User: The target is the bacterial UPF0102 protein C0617_16230.

Target sequence: MTEERLSLGRWGEEQASRFLRRKGMKILDRNMRTPVGEIDIVARLGKTLVFVEVKTRSSDAFGSPQEAVGPAKQRQILRTAQWYLGAGKGRGLQPRFDVVAVRPGQGGAASIEHIEDAFGA

Starting nanobody: QWQLVESGGGLVQAGGSLRLSCTASGFTSSNYDVGWYRQTAGNEREWVAFIDTSGNAYYADSVKGRFTISRDNAKNTVYLQMNSLKPEDTAVYYCAAWDDDDDDDDAYWGQGTPVTVSS

The predicted pose of the binder on its target:
């Protein structure tokens, strides 16, 4: 993975985090690692525990905005979320799995698409 | 000193409209994300809409198609046009500007403007 892709990924995650906070979510964890996988952002919205996959693109040339998180990645995210919940975190909260797609916009702004409840357990 | 002042709240019948204003002083509000939030007694404040520095607007599902957020830079004001109001929209409405300098967890909040929608 090149340094440019790593920098773009960090920027995209920061843009997603700010966007979710502006929507009233509380960021609980970023780059949350477990023995079974990693989740980009864990957030809370009221009684909902939101597990977020961030997709950062430099342009539309890499695919459509509607490109889905693949089945293998979905399974990894679900397993990681189950591990997180099994550790007693998020008791009484309903899990939800979201995707946030981020692209650079004009003047350093982000163009963001938020797909709520993008996949389920 | 940063200040946000909400206005335009009041009593309105269901199906009616109100326009809320959030006027900034001490800073240029178009340089920040500005949002509208609402709260009923005993409940957590909930997000309604926000407008980013590029002018992109985002809405909670419960208000999409009925509410519109906008900026008037000449007046340093952000508006929330609320149409087709329902009794469920009854709340105290707050605006907030999100400071993203260094530590981006803080917002500046207005005092709130009450909205009552009668059936």
């Amino acid at each position: 993975m090149t340094e440019e892709r790593l920098s773009l990924g960090r920027w995209g995650e920061e843009q997603a985090s700010r966007f979710l906070r502006r929507k009233g979510m509380k960021i609980l964890d970023r780059n949350m690692r477990t023995p079974v996988g990693e989740i980009d952002i864990v957030a809370r919205l009221g009684k909902t525990l939101v597990f977020v996959e961030v997709k950062t693109r430099s342009s539309d040339a890499f695919g459509s905005p509607q490109e889905a998180v693949g089945p293998a990645k979905q399974r990894q995210i679900l397993r990681t979320a189950q591990w997180y919940l099994g550790a007693g975190k998020g008791r009484g909260l309903q899990p939800r799995f979201d995707v946030v797609a981020v692209r650079p916009g004009q003047g350093g702004a982000a163009s963001i698409e938020h797909i709520e409840d993008a996949f389920g357990a | 000193q940063w200040q946000l002042v909400e206005s335009g709240g009041g009593l309105v019948q269901a199906g009616g409209s109100l326009r809320l204003s959030c006027t900034a002083s001490g800073f240029t509000s178009s340089n920040y994300d500005v949002g509208w939030y609402r709260q009923t007694a005993g409940n957590e404040r909930e997000w309604v809409a926000f407008i980013d520095t590029s002018g992109n607007a985002y809405y909670a599902d419960s208000v999409k198609g009925r509410f519109t957020i906008s900026r008037d830079n000449a007046k340093n004001t952000v508006y929330l046009q609320m149409n087709s109001l329902k009794p469920e929209d009854t709340a105290v409405y707050y605006c907030a500007a999100w400071d993203d300098d260094d530590d981006d967890d803080d917002a500046y909040w207005g005092q709130g403007t009450p909205v009552t929608v009668s059936s």

Advisor: All structures and binding outcomes here are computed predictions, not measurements.

User: What does Y58V/D100Q do to the binder?

Advisor: Tyr58 in CDR2 rests against target Phe19, while Asp100 in CDR3 grazes target Arg18 and Arg22. The mutant ranks far lower than the start, with no reliable binding pose. Valine may be too short to reach Phe19, though either replacement could be responsible.

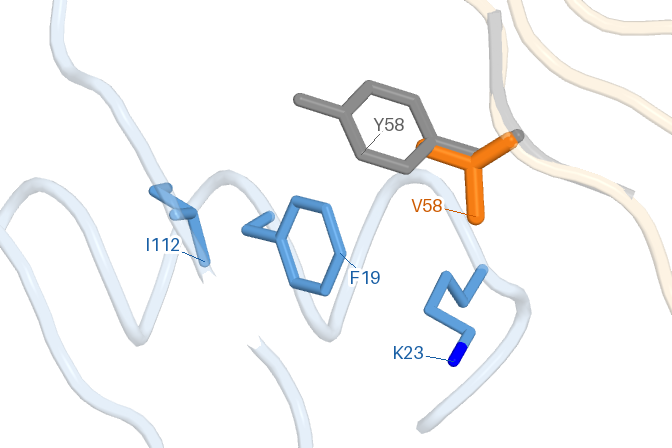
Y58V near target Phe19, Lys23 and Ile112, with the old side chain gray, the new one orange and target residues blue. The close-ups each come from a single predicted structure, whose polar contacts are dashed; the text counts only contacts that most of the models share.

User: What about F50Y/W98Q?

Advisor: Phe50 in CDR2 contacts target Phe19, Arg22 and Lys23, and Trp98 in CDR3 lies against that same arginine. The predicted effect is strongly negative, and the binder's placement becomes uncertain. The added hydroxyl may crowd the interface, while glutamine gives up an aromatic face suited to arginine.

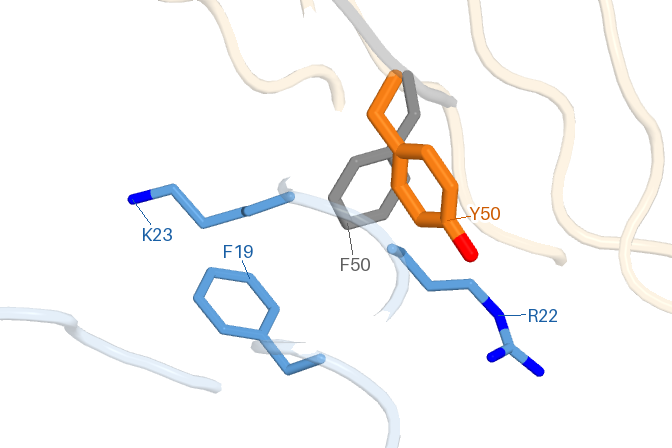
F50Y beside target Phe19, Arg22 and Lys23.

User: And Y58W/D104K?

Advisor: Tyr58 meets target Phe19, and Asp104 in CDR3 brushes target Arg21. This pair ranks much lower and yields no dependable complex. Tryptophan may be too bulky, or lysine may be repelled by the positively charged target helix.

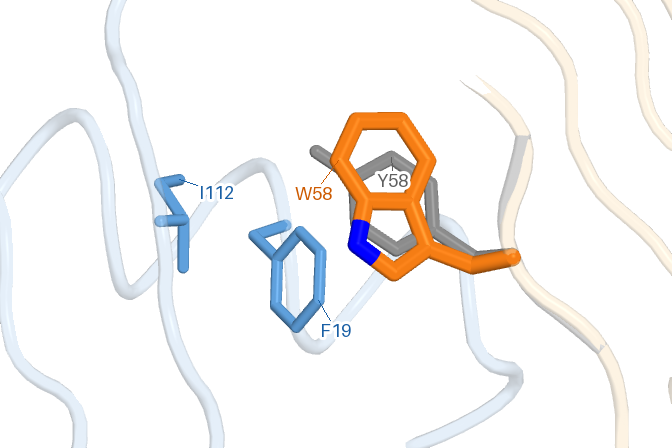
Y58W near target Phe19 and Ile112.

User: How does F50E/D100S fare?

Advisor: Phe50 sits against target Phe19, Arg22 and Lys23, whereas Asp100 only skims target Arg18 and Arg22. The predicted effect is sharply negative, with no settled pose. Despite the positive charges nearby, glutamate is probably a poor substitute for a ring in close hydrophobic contact.

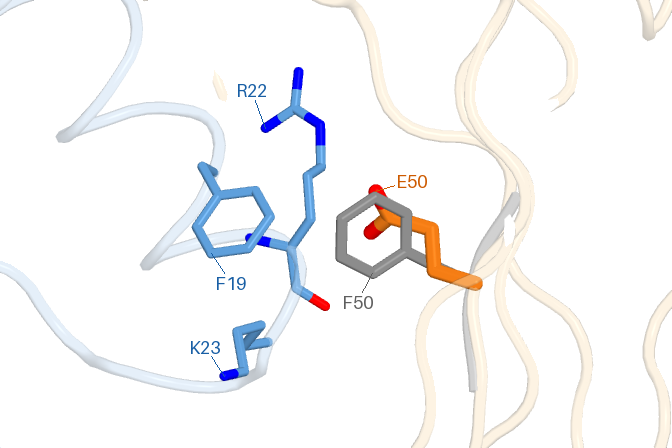
F50E with target Phe19, Arg22 and Lys23.

User: What happens with W98Y/D104W?

Advisor: Trp98 leans on target Arg22, and Asp104 lightly touches target Arg21. The mutant ranks far below the start and cannot be placed reliably. A smaller ring at 98 may cover less of the arginine, while 104 trades a complementary charge for bulk.

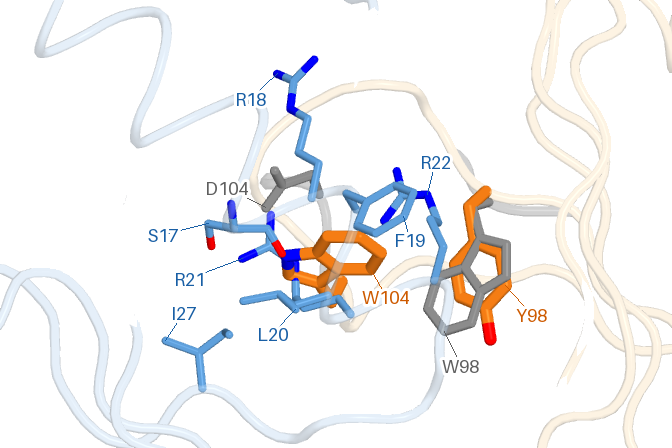
W98Y/D104W near target Arg18, Phe19, Arg21 and Arg22.

User: And S54G/D100V?

Advisor: Ser54 in CDR2 grazes target Ala109, as Asp100 does target Arg18 and Arg22. The predicted effect is positive, making this the current lead. Gly54 and Val100 only brush target Ala109 and Arg18, respectively, but binder Asp105 gains a salt bridge to target Arg22. Binder Asp33 loses its packing against that arginine, and binder Phe50 loses its packing against target Lys23. CDR3 may settle more favorably, though neither replacement can be credited alone.

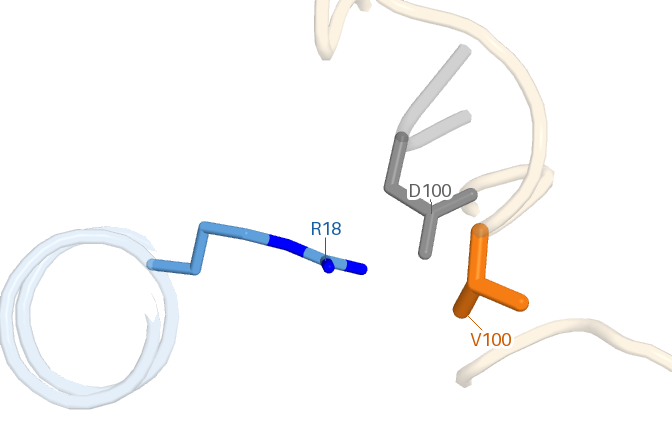
D100V beside target Arg18.

User: What does D33Y/D52M do to this lead?

Advisor: Asp33 in CDR1 forms a salt bridge with target Arg22, and Asp52 in CDR2 just reaches target Ala110. The mutant ranks much lower, without a credible pose. Losing the charge pair is a plausible cause, although both new side chains also need more room.

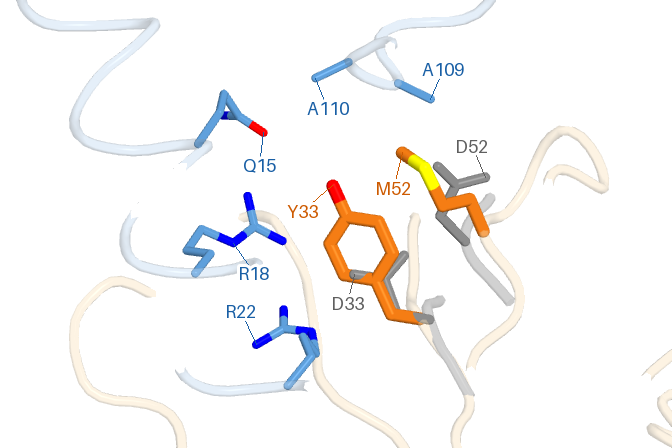
D33Y/D52M near target Arg18, Arg22, Ala109 and Ala110.

User: How about Y58R/D105E?

Advisor: In the current lead, Tyr58 contacts target Phe19 and Ile112 and hydrogen-bonds to the latter's backbone. Asp105 in CDR3 pairs with target Arg18, Arg21 and Arg22. The predicted effect is strongly negative, leaving the arrangement unresolved. Arginine probably suits the hydrophobic patch poorly, and glutamate's extra length could misalign the salt bridges.

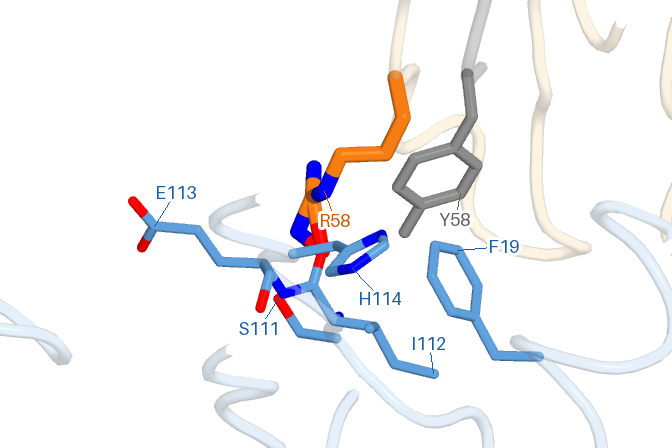
Y58R near target Phe19, Ile112 and His114.

User: And N56K/W98Q?

Advisor: Asn56 in CDR2 skims target Ala110, while Trp98 lies against target Arg22. This mutant ranks far lower, and no trustworthy complex emerges. Both mutants with W98Q fare badly, which suggests the ring matters without isolating its contribution.

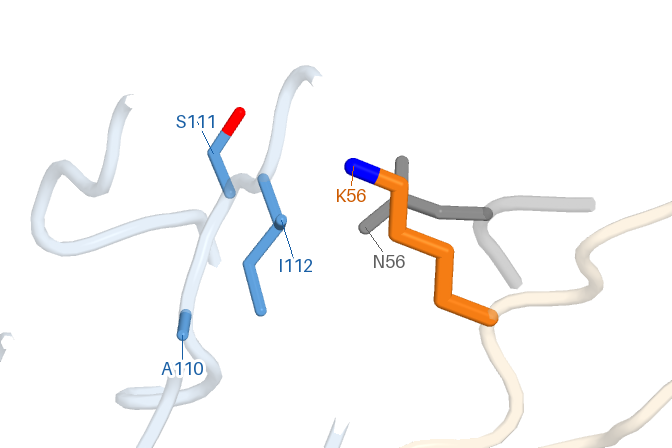
N56K beside target Ala110, Ser111 and Ile112.

User: What about Y32F/D103E?

Advisor: Neither Tyr32 in CDR1 nor Asp103 in CDR3 touches the target consistently. The mutant ranks higher, and both replacements join the current lead. The new residues make no lasting contact either, so the contacts do not explain the gain.

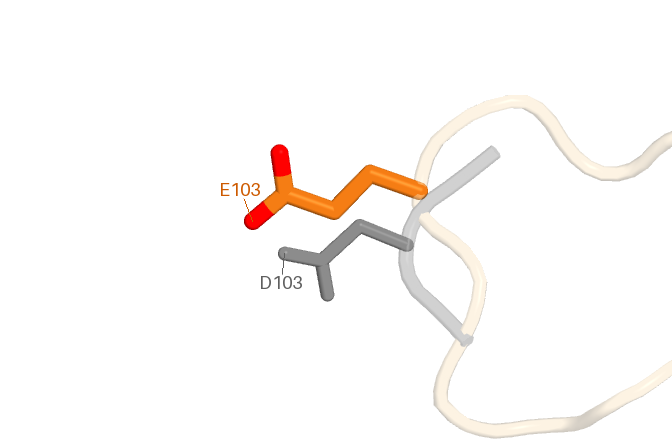
D103E, with no target residue close enough to draw.

User: How does N56Y/V100E compare?

Advisor: Asn56 now hydrogen-bonds to the backbone of target Ala110, and Val100 grazes target Arg18. The predicted effect is large and negative, with no reliable placement. Tyrosine may forfeit that hydrogen bond, or glutamate may unsettle an already acidic CDR3.

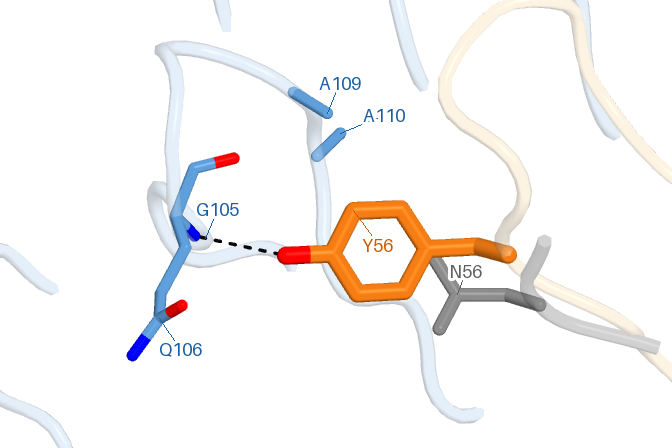
N56Y near target Gly105, Gln106, Ala109 and Ala110.

User: And F50I/V100D?

Advisor: In this lead, Phe50 contacts target Phe19, Arg22 and Lys23, and Val100 brushes target Arg18. The pair ranks much lower, and its pose is uncertain. Branched isoleucine probably cannot reproduce the flat ring's fit, and restoring aspartate may add to the cost.

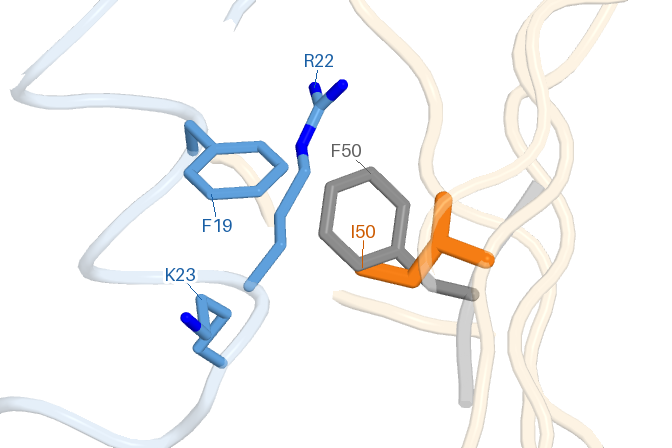
F50I beside target Phe19, Arg22 and Lys23.

User: What does W98F/V100D do?

Advisor: Trp98 rests on target Arg22, with Val100 at the edge of target Arg18. The predicted effect is strongly negative. Yet Phe98 still meets Arg22, and Asp100 forms a salt bridge with Arg18, so the contacts offer no clear explanation. Perhaps the smaller ring, or repulsion within the acidic loop, outweighs the new bridge.

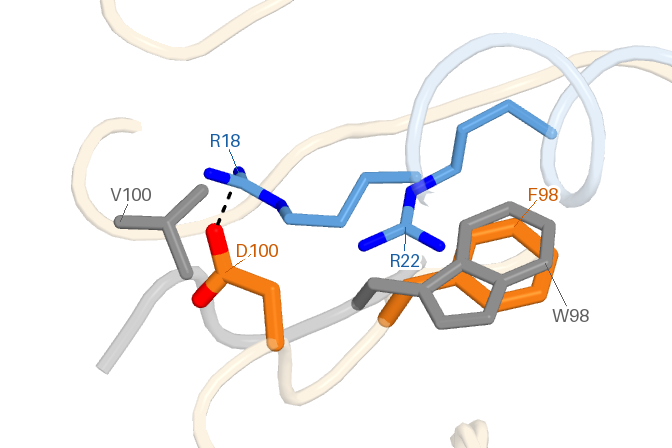
W98F/V100D with target Arg18 and Arg22.

User: What about F50W/W98D?

Advisor: Phe50 and Trp98 both contact target Arg22, and Phe50 also meets target Phe19 and Lys23. The mutant ranks far lower, with no well-defined complex. Tryptophan may overfill position 50, while aspartate at 98 offers charge but no broad packing surface.

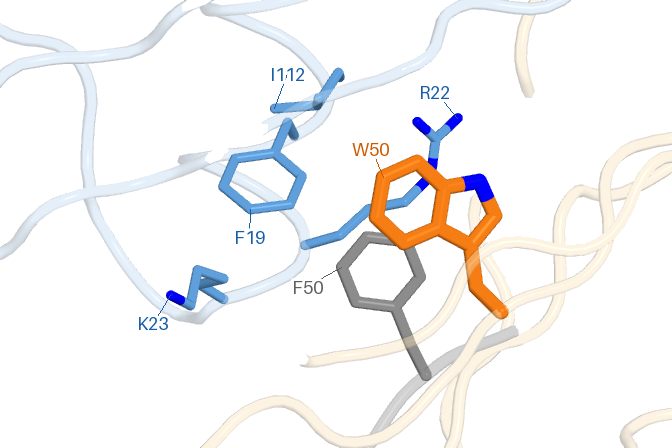
F50W near target Phe19, Arg22, Lys23 and Ile112.

User: And F50W/V100T?

Advisor: Phe50 lies against target Phe19, Arg22 and Lys23, and Val100 skims target Arg18. Again the predicted effect is sharply negative and the pose unreliable. Binder Trp98 is intact this time, which adds to the suspicion that position 50 fits phenylalanine closely, though threonine could contribute.

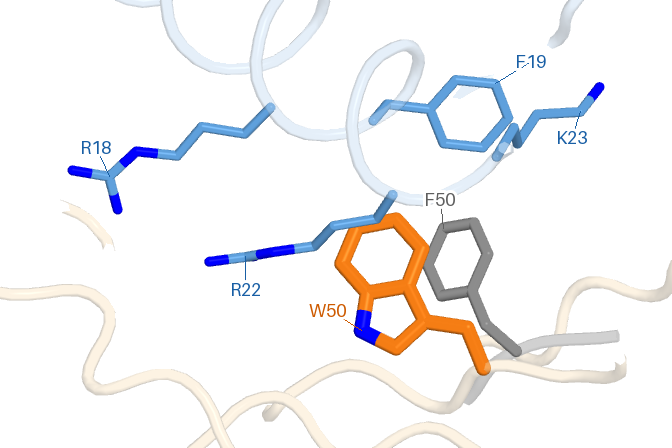
F50W with target Arg18, Phe19, Arg22 and Lys23.

User: How does D52N/N56Y fare?

Advisor: Asp52 grazes target Ala110, whose backbone hydrogen-bonds to binder Asn56. The mutant ranks higher and becomes the current lead. Asn52 takes over that hydrogen bond, while Tyr56 lies across target Gly105, Gln106, Ala110 and Ser111 and hydrogen-bonds to the Gln106 backbone. Binder Asp105 also regains a salt bridge to target Arg18. Since N56Y/V100E ranks far lower, tyrosine may need Asn52 to preserve the backbone bond, or Glu100 may be that mutant's liability.

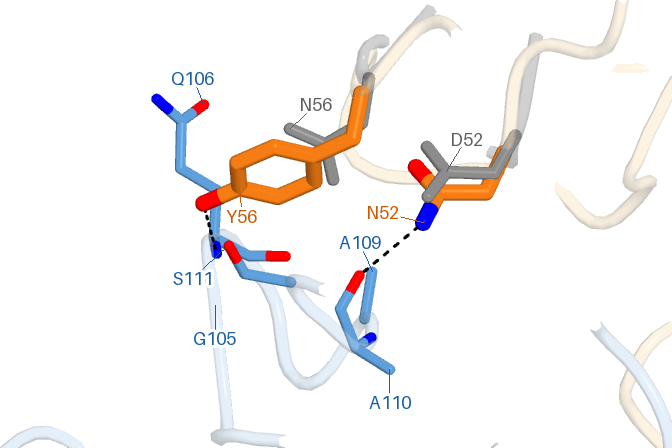
D52N/N56Y near target Gly105, Gln106, Ala110 and Ser111.

User: Which design is best overall?

Advisor: The one carrying Y32F/D52N/S54G/N56Y/D100V/D103E, which ranks far higher than the start and has a confidently predicted interface.

Final sequence: QWQLVESGGGLVQAGGSLRLSCTASGFTSSNFDVGWYRQTAGNEREWVAFINTGGYAYYADSVKGRFTISRDNAKNTVYLQMNSLKPEDTAVYYCAAWDVDDEDDDAYWGQGTPVTVSS

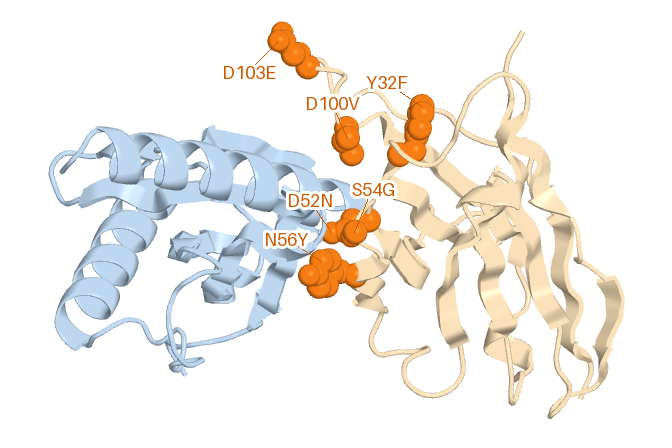
The final complex, with the target pale blue, the binder pale orange and the changed side chains as orange spheres.

User: What does this target want from a binder?

Advisor: The predictions favor aromatic packing on the target helix: binder Phe50 against Phe19 and Arg22, Trp98 against Arg22, and framework Trp47 against Lys23, with binder Tyr37 hydrogen-bonding to the Arg22 backbone. Short acidic side chains complement the helix, with binder Asp33 pairing with target Arg22, and binder Asp105 with target Arg18, Arg21 and Arg22.

Along the target strands, they favor side chains that hydrogen-bond to backbone: binder Asn52, Tyr56 and Tyr58 reach target Ala110, Gln106 and Ile112, respectively, and both tyrosines add packing.

They disfavor mutants that alter the rings at binder positions 50, 58 or 98, replace Asp33 or Asp105, or swap Val100 for an acidic or polar residue. Because every mutant pairs two replacements, these preferences for individual positions remain inferences.